# Fitting a helical minibinder to a GyrI-like protein

The starting design is a 75-residue minibinder with three helices, modelled against a GyrI-like domain-containing protein from Roseateles chitosanitabidus.

Target sequence: MDPKIVDLPEIPVIGMAIDTVPVSPDIPAMWPRFVARMDEIGPVAEPGVSYGVMEGCGPEAASDARLRYMAAVPVTPESALPEGLSRWAIPAGTYAVLRWPFGEIAQGFDFLYRQWLPASSWTLRAGPHFERYGDDFDPRDPNAILEIGLPVNAKASGT

Starting design: GEDELYDIMAFQAAVMAKFYQKLLRIREEHKKNGEDPEEVIKKARKIMDEFIEAFDDNFEEFEDFFELFFEKLRR

In silico complex, binder last:
């Protein structure tokens, strides 16, 4: 089970950010608060799509390390920033993107950090990691799939 | 444990997010097409019915979002 390597353009987002720790209930708890404000954001770049964007994660992060998490939607240059929300972006670059079961997000990132990345031709690049909920994502499906992504660079020739 | 709480809350949050995104799409179609507000409310209620089963007995927690959506539609 290997992620796809893709080159992404910059993805500007507007969302609601919290500072928390990995696998904190604060993350799903903030989503309803963000959802209540989604109608203030427009125009969106990808209708029906949302992102979780996070910084402070990775194989080197301590288990109690602070995590900045943003619940967000992708936007266009015309989108104004509503009061109390934040702008961010998934920077342009190369990403490893893995399709993964929704109920197992933490395990998907753990697989990427601890199993896939060390055995791959890629190294982790600085920048936010993401979870992407596509327009066809349906959480009521017991097999619902999302995409999780890491910023990566090709390894230098290692031998 | 905390893992079970996280999973339950994440599921409920995801259902609410998808539900609200569908309602927002209906609102955009109304703006574009000039639909009768009562027909738009009818579509929104059908979508609510599709998702209500997923909330089990927790629908009251989400009722405020639905009411806010209806108020915005009537403007």

The binder's first helix makes most of the contacts. It lies between a helical stretch of the target, from Pro25 to Asp39, and a target loop running from Gly134 to Arg140. The second helix reaches that loop at Arg140, while the third meets the target's Ala36 and Asp39.

All structures and outcomes here come from calculation, with no laboratory measurement behind them. Each variant is built on the best design so far, the incumbent, and compared with it.

## The first helix and the target's loops

What does R25S do? The binder's Arg25 forms a salt bridge with the target's Asp135. With serine there, predicted binding is reduced, and the variant has no reliable pose. Serine is short and uncharged, so losing the charge pair is the likely cause.

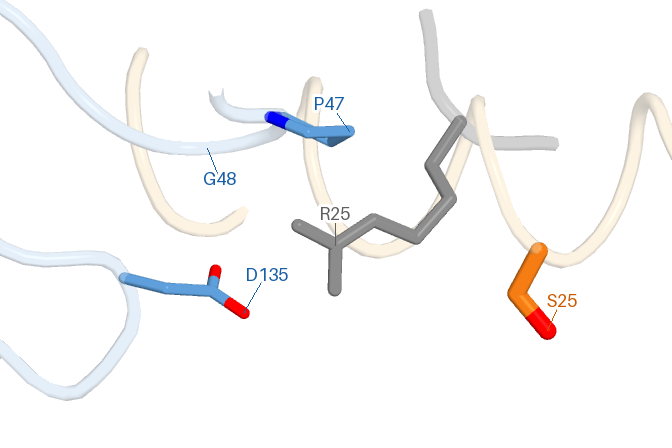
R25S laid onto the earlier design's pose near target Pro47, Gly48 and Asp135, with the old side chain gray, the new one orange and target residues blue. Dashes in these pictures mark polar contacts in a single prediction; the text goes by what most predictions agree on, which may be fewer bonds.

How does F11L fare, given that the binder's Phe11 rests against the target's Pro139? The calculation disfavors it and cannot place the binder with confidence. Aromatic rings stack well on proline, and in this design leucine may be an inadequate substitute.

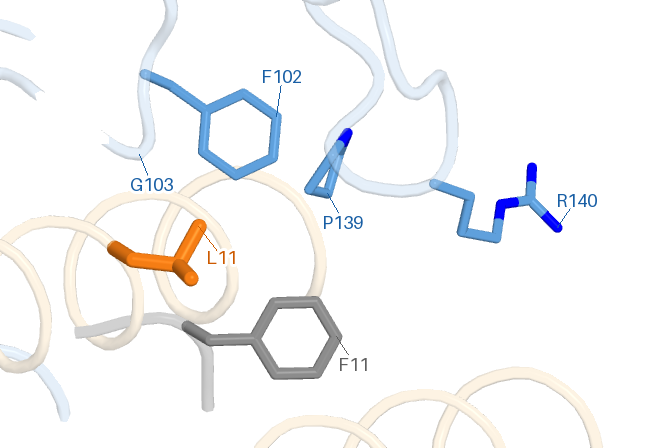
F11L beside target Phe102, Gly103, Pro139 and Arg140.

What about Y6K + E50L? The binder's Tyr6 covers target Val23, Ser24 and Pro28, while Glu50, on the second helix, hydrogen-bonds to Arg140 through backbone atoms. The variant is predicted to bind worse, and its placement is uncertain. Both positions change character sharply, and their effects cannot be separated.

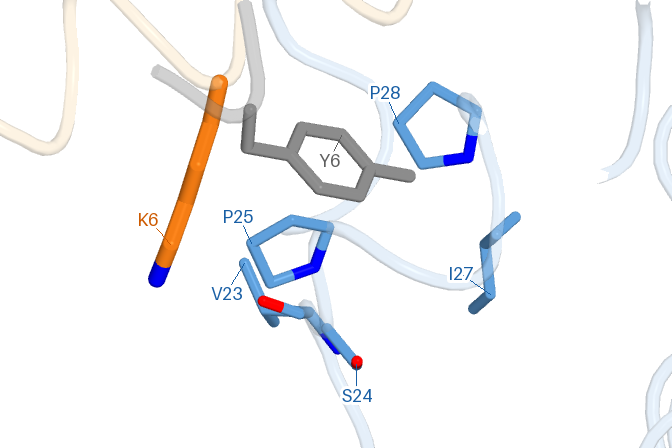
Y6K laid onto the earlier design's pose, with target Val23, Ser24, Pro25 and Pro28.

What happens with A14M, where the binder's small Ala14 touches target Phe102 and Pro139? Predicted binding is improved, and the variant becomes the incumbent. Met14 keeps both partners and also reaches Trp31, Tyr133 and Phe137. Nearby, the binder's Ala17 gains contact with Trp31, while its Ala13 leaves Pro28. Flexible, nonpolar methionine probably fills an aromatic pocket that alanine leaves mostly empty.

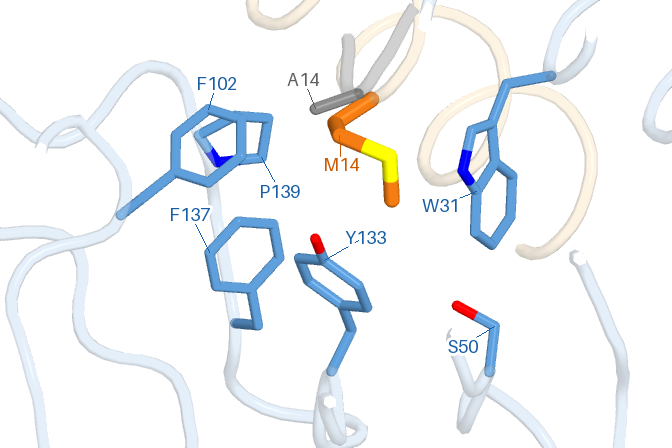
A14M among target Trp31, Phe102, Tyr133, Phe137 and Pro139.

## Along both flanks of the first helix

Where does M9V + E50W lead? The binder's Met9 lies across target Pro25, Pro28 and Ala29, and its Glu50 now only grazes Arg140. Predicted binding falls steeply, with no dependable pose. Valine has less reach than methionine and suits helices less well, but the bulky tryptophan could equally be responsible.

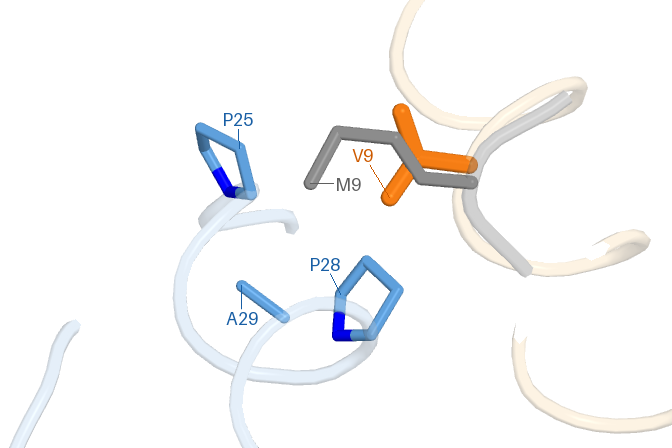
M9V next to target Pro25, Pro28 and Ala29.

How does the interface respond to F11I + R25W? In the incumbent, Phe11 contacts target Pro139 and Arg140, and Arg25 pairs with Asp135 while hydrogen-bonding to the backbone of Pro47. The calculation strongly disfavors this variant and leaves its position unresolved. Tryptophan cannot form the salt bridge, which fits the serine result, though isoleucine may add a cost of its own.

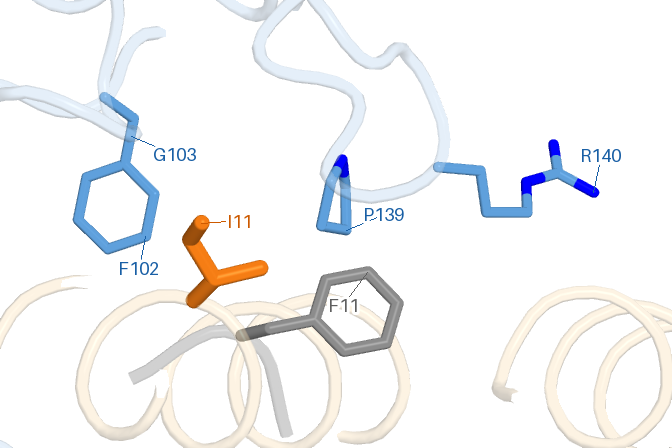
F11I with target Phe102, Gly103, Pro139 and Arg140.

What follows from M16Q, when the binder's Met16 merely brushes the target's Val35? The variant is predicted to bind worse. Gln16 sits against Pro32. Elsewhere, binder Ala13 regains Pro28, and binder Phe19 meets Arg140 as Phe51 loses it. These contacts offer no clear explanation, though a polar amide may be a poor fit beside this nonpolar patch.

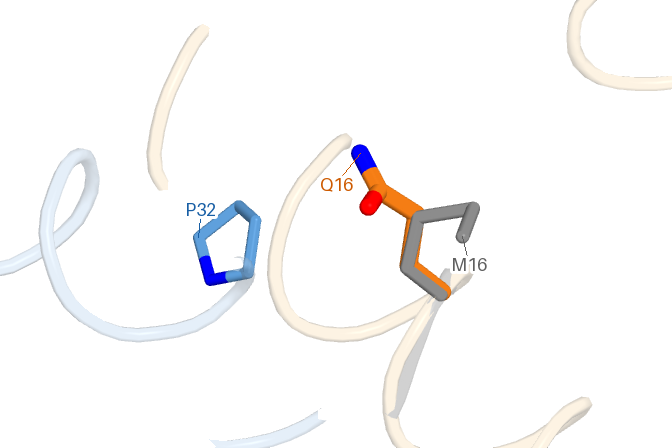
M16Q beside target Pro32.

What is the effect of Y6F + F51K? The binder's Tyr6 still covers target Val23, Ser24 and Pro28, and its Phe51 leans on Arg140. Predicted binding is greatly reduced, and no trustworthy pose emerges. The first change removes only a hydroxyl, whereas the second puts a positive charge where a ring meets an arginine. That makes lysine the likelier culprit, though neither change is tested alone.

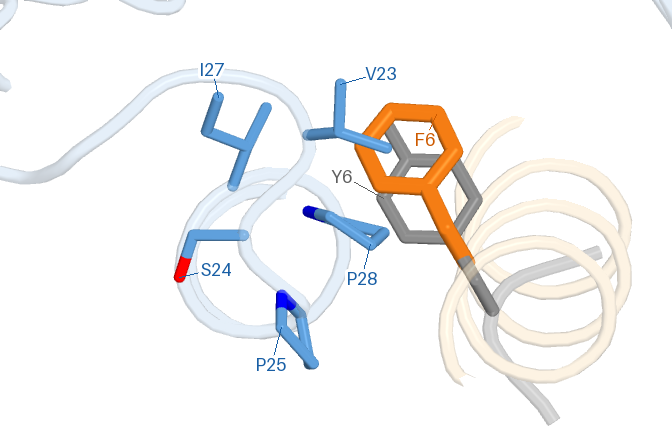
Y6F near target Val23, Ser24, Pro25 and Pro28.

## Polar contacts and the middle of the helix

How does R25N compare, with asparagine replacing the arginine that holds target Asp135 and the Pro47 backbone? It is disfavored by the calculation. Asn25 finds no lasting partner, and the binder's Lys18 loses its hydrogen bond to the Gly134 backbone, although Ala13 picks up Pro28. Together with the serine and tryptophan variants, this suggests that the position needs arginine's reach and positive charge.

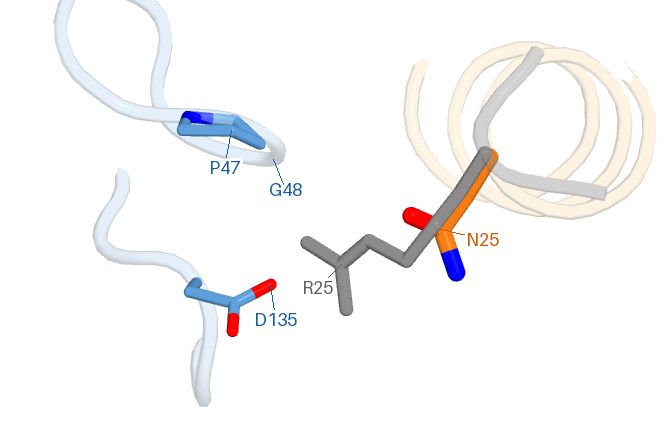
R25N with target Pro47, Gly48 and Asp135.

What comes of A17S + L24K? The binder's Ala17 touches target Trp31, and its Leu24 lies against Met38 and Asp39. The pair is predicted to bind much worse, without a well-defined pose. Both changes put polar groups into packed positions, plausibly at the cost of stripping away their water. Any attraction between lysine and Asp39 appears insufficient to compensate.

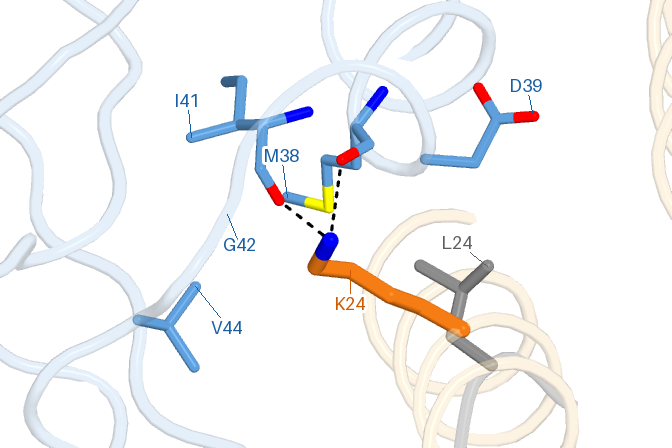
L24K near target Met38, Asp39, Ile41, Gly42 and Val44.

And K18E + F62L? The binder's Lys18 hydrogen-bonds to the backbones of target Gly48, Gly134, Asp135 and Phe137, and also packs against Phe137. Phe62, on the third helix, has only a glancing contact with Pro32. Predicted binding drops sharply, and the binder cannot be placed reliably. Lysine's ammonium group suits a cluster of backbone oxygens that glutamate would repel. This is the probable explanation, although F62L could also disturb the binder's own packing.

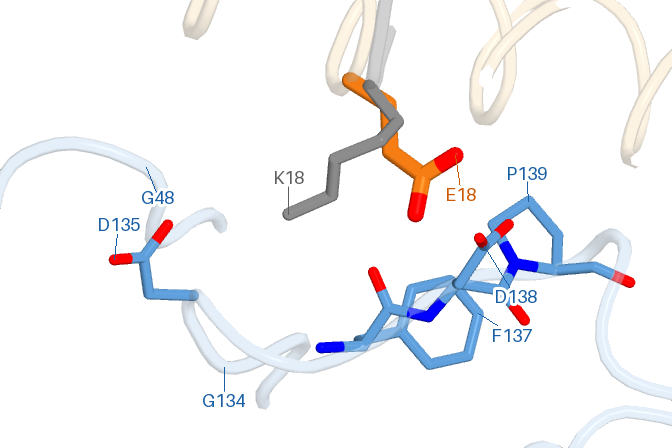
K18E laid onto the earlier design's pose among target Gly48, Gly134, Asp135 and Phe137.

What does A17V + F59K bring? The binder's Ala17 meets target Trp31, while Phe59, on the third helix, has no persistent contact with the target. The calculation favors the pair, which becomes the incumbent. Val17 touches both Trp31 and Val35, and Lys59 stays clear of the interface. Binder Ala13 and Ala54 lose their contacts with Pro32 and Arg140, respectively. Fuller nonpolar packing by valine is a plausible reason, but an indirect benefit from lysine cannot be excluded.

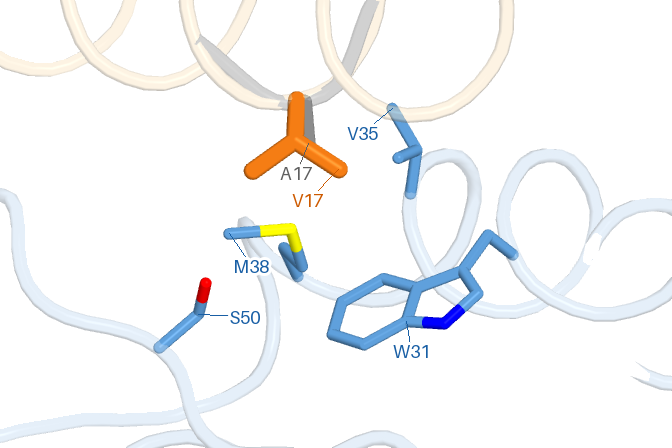
A17V with target Trp31, Val35, Met38 and Ser50.

## The edges of the site and the target's helical face

What happens with D7K + A10N? The binder's Asp7 skims target Gly103, and its Ala10 lightly touches Pro28 and Phe102. Predicted binding is essentially unchanged, so the incumbent stays. Lys7 remains just as marginal, while Asn10 settles against Phe102. These positions seem peripheral enough to accept a charge reversal and a small polar group.

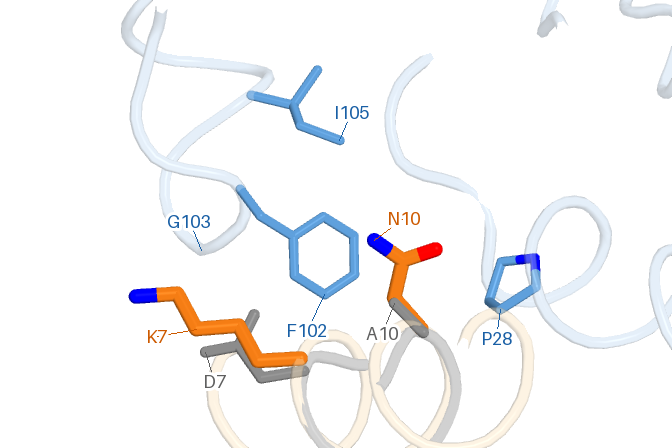
D7K + A10N near target Pro28, Phe102, Gly103 and Ile105.

How does F11L + Y20M perform? The binder's Phe11 contacts target Pro139 and Arg140. Its Tyr20 lies on Val35, Met38 and Asp39, and hydrogen-bonds to that aspartate. The variant is predicted to bind far better and takes over as the incumbent. Leu11 retains Pro139, and Met20 retains Val35 and Met38. The hydrogen bond is gone, but binder Phe69 now reaches Asp39 and Ala13 returns to Pro32.

Slimmer side chains may let the helices seat more closely. Because F11L alone is disfavored in the starting design, it is tempting to credit Y20M. However, other positions have changed since then, so the gain can be assigned only to the pair.

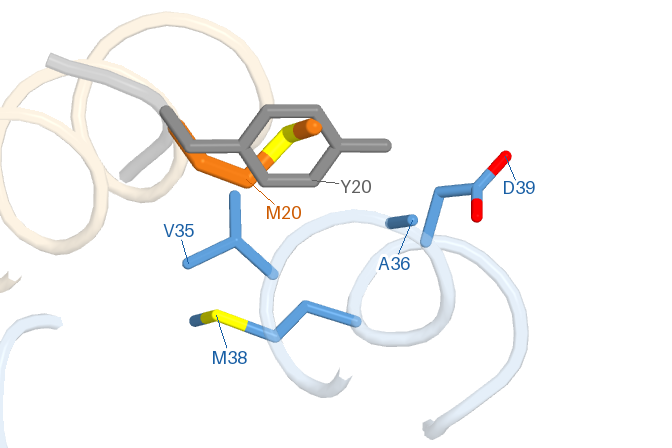
Y20M against target Val35, Ala36, Met38 and Asp39.

What about F51Y + F65I, on the second and third helices? The binder's Phe51 meets target Arg140, and its Phe65 spans Val35 and Ala36. This combination is heavily disfavored by the calculation. Tyr51 makes no sustained contact, and Ile65 keeps only Val35. The binder's Met14 also loses Pro139, Ala13 loses Pro32 and Phe66 loses Val35, while its Met9, Leu11 and Ala54 gain Pro25, Phe102 and Arg140, respectively. Such scattered shifts suggest that one or both phenylalanines help set how the whole binder sits.

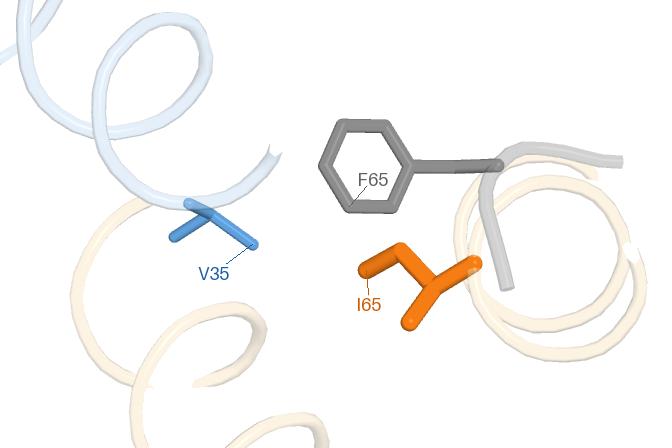
F65I beside target Val35, with the old binder laid onto the new pose.

Where does Y6Q + D7K leave things? The binder's Tyr6 covers target Val23, Ser24, Pro25 and Pro28, and its Asp7 is at the fringe of Gly103. Predicted binding stays about the same, and the incumbent is kept. Gln6 touches only Pro25, and Lys7 again just brushes Gly103. Tyrosine's broad footprint appears dispensable here, so the earlier losses involving position 6 may reflect the accompanying changes or a less forgiving design.

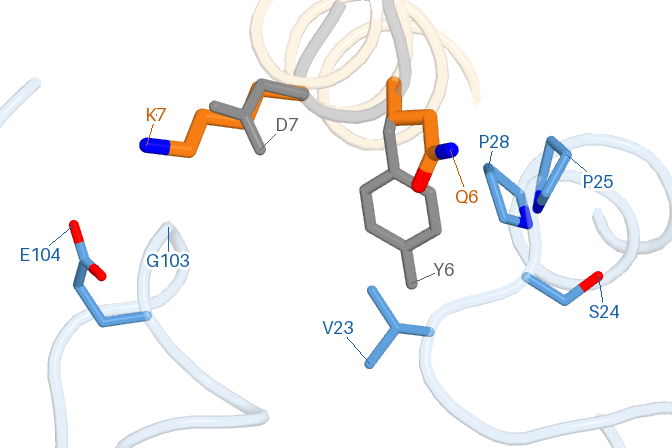
Y6Q + D7K near target Val23, Ser24, Pro25, Pro28 and Gly103.

## What this target asks of a binder

The best design carries F11L + A14M + A17V + Y20M + F59K. It is predicted to bind far better than the starting design, and its interface is modelled with confidence.

Final design: GEDELYDIMALQAMVMVKFMQKLLRIREEHKKNGEDPEEVIKKARKIMDEFIEAFDDNKEEFEDFFELFFEKLRR

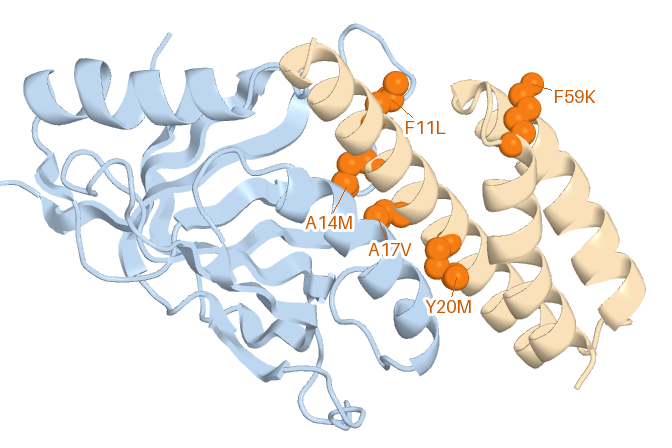
The final complex, with the target pale blue, the binder pale orange and side chains that differ from the start shown as orange spheres.

The predictions favor a nonpolar ridge on the binder's first helix. The clearest gain from a single change is Met14, which reaches into the target's pocket of Trp31, Phe102, Tyr133 and Phe137. Val17 and Met20 continue the ridge over target Val35, with Leu11 on Pro139, though each arrives as part of a pair. Met16, and less certainly Met9 and Leu24, are worth keeping.

Beside that ridge, the calculations favor long, positive side chains on the binder: Arg25 for the target's Asp135 and, on paired evidence, Lys18 for the backbone oxygens of the target's loops. The binder's Phe51 and Phe65 appear to provide support at Arg140 and at Val35 and Ala36. Positions 6, 7 and 10 accept some polar replacements with little predicted effect.

The things to avoid, by these predictions, are removing or reversing those positive charges, putting polar groups into the nonpolar ridge, and altering the supporting phenylalanines.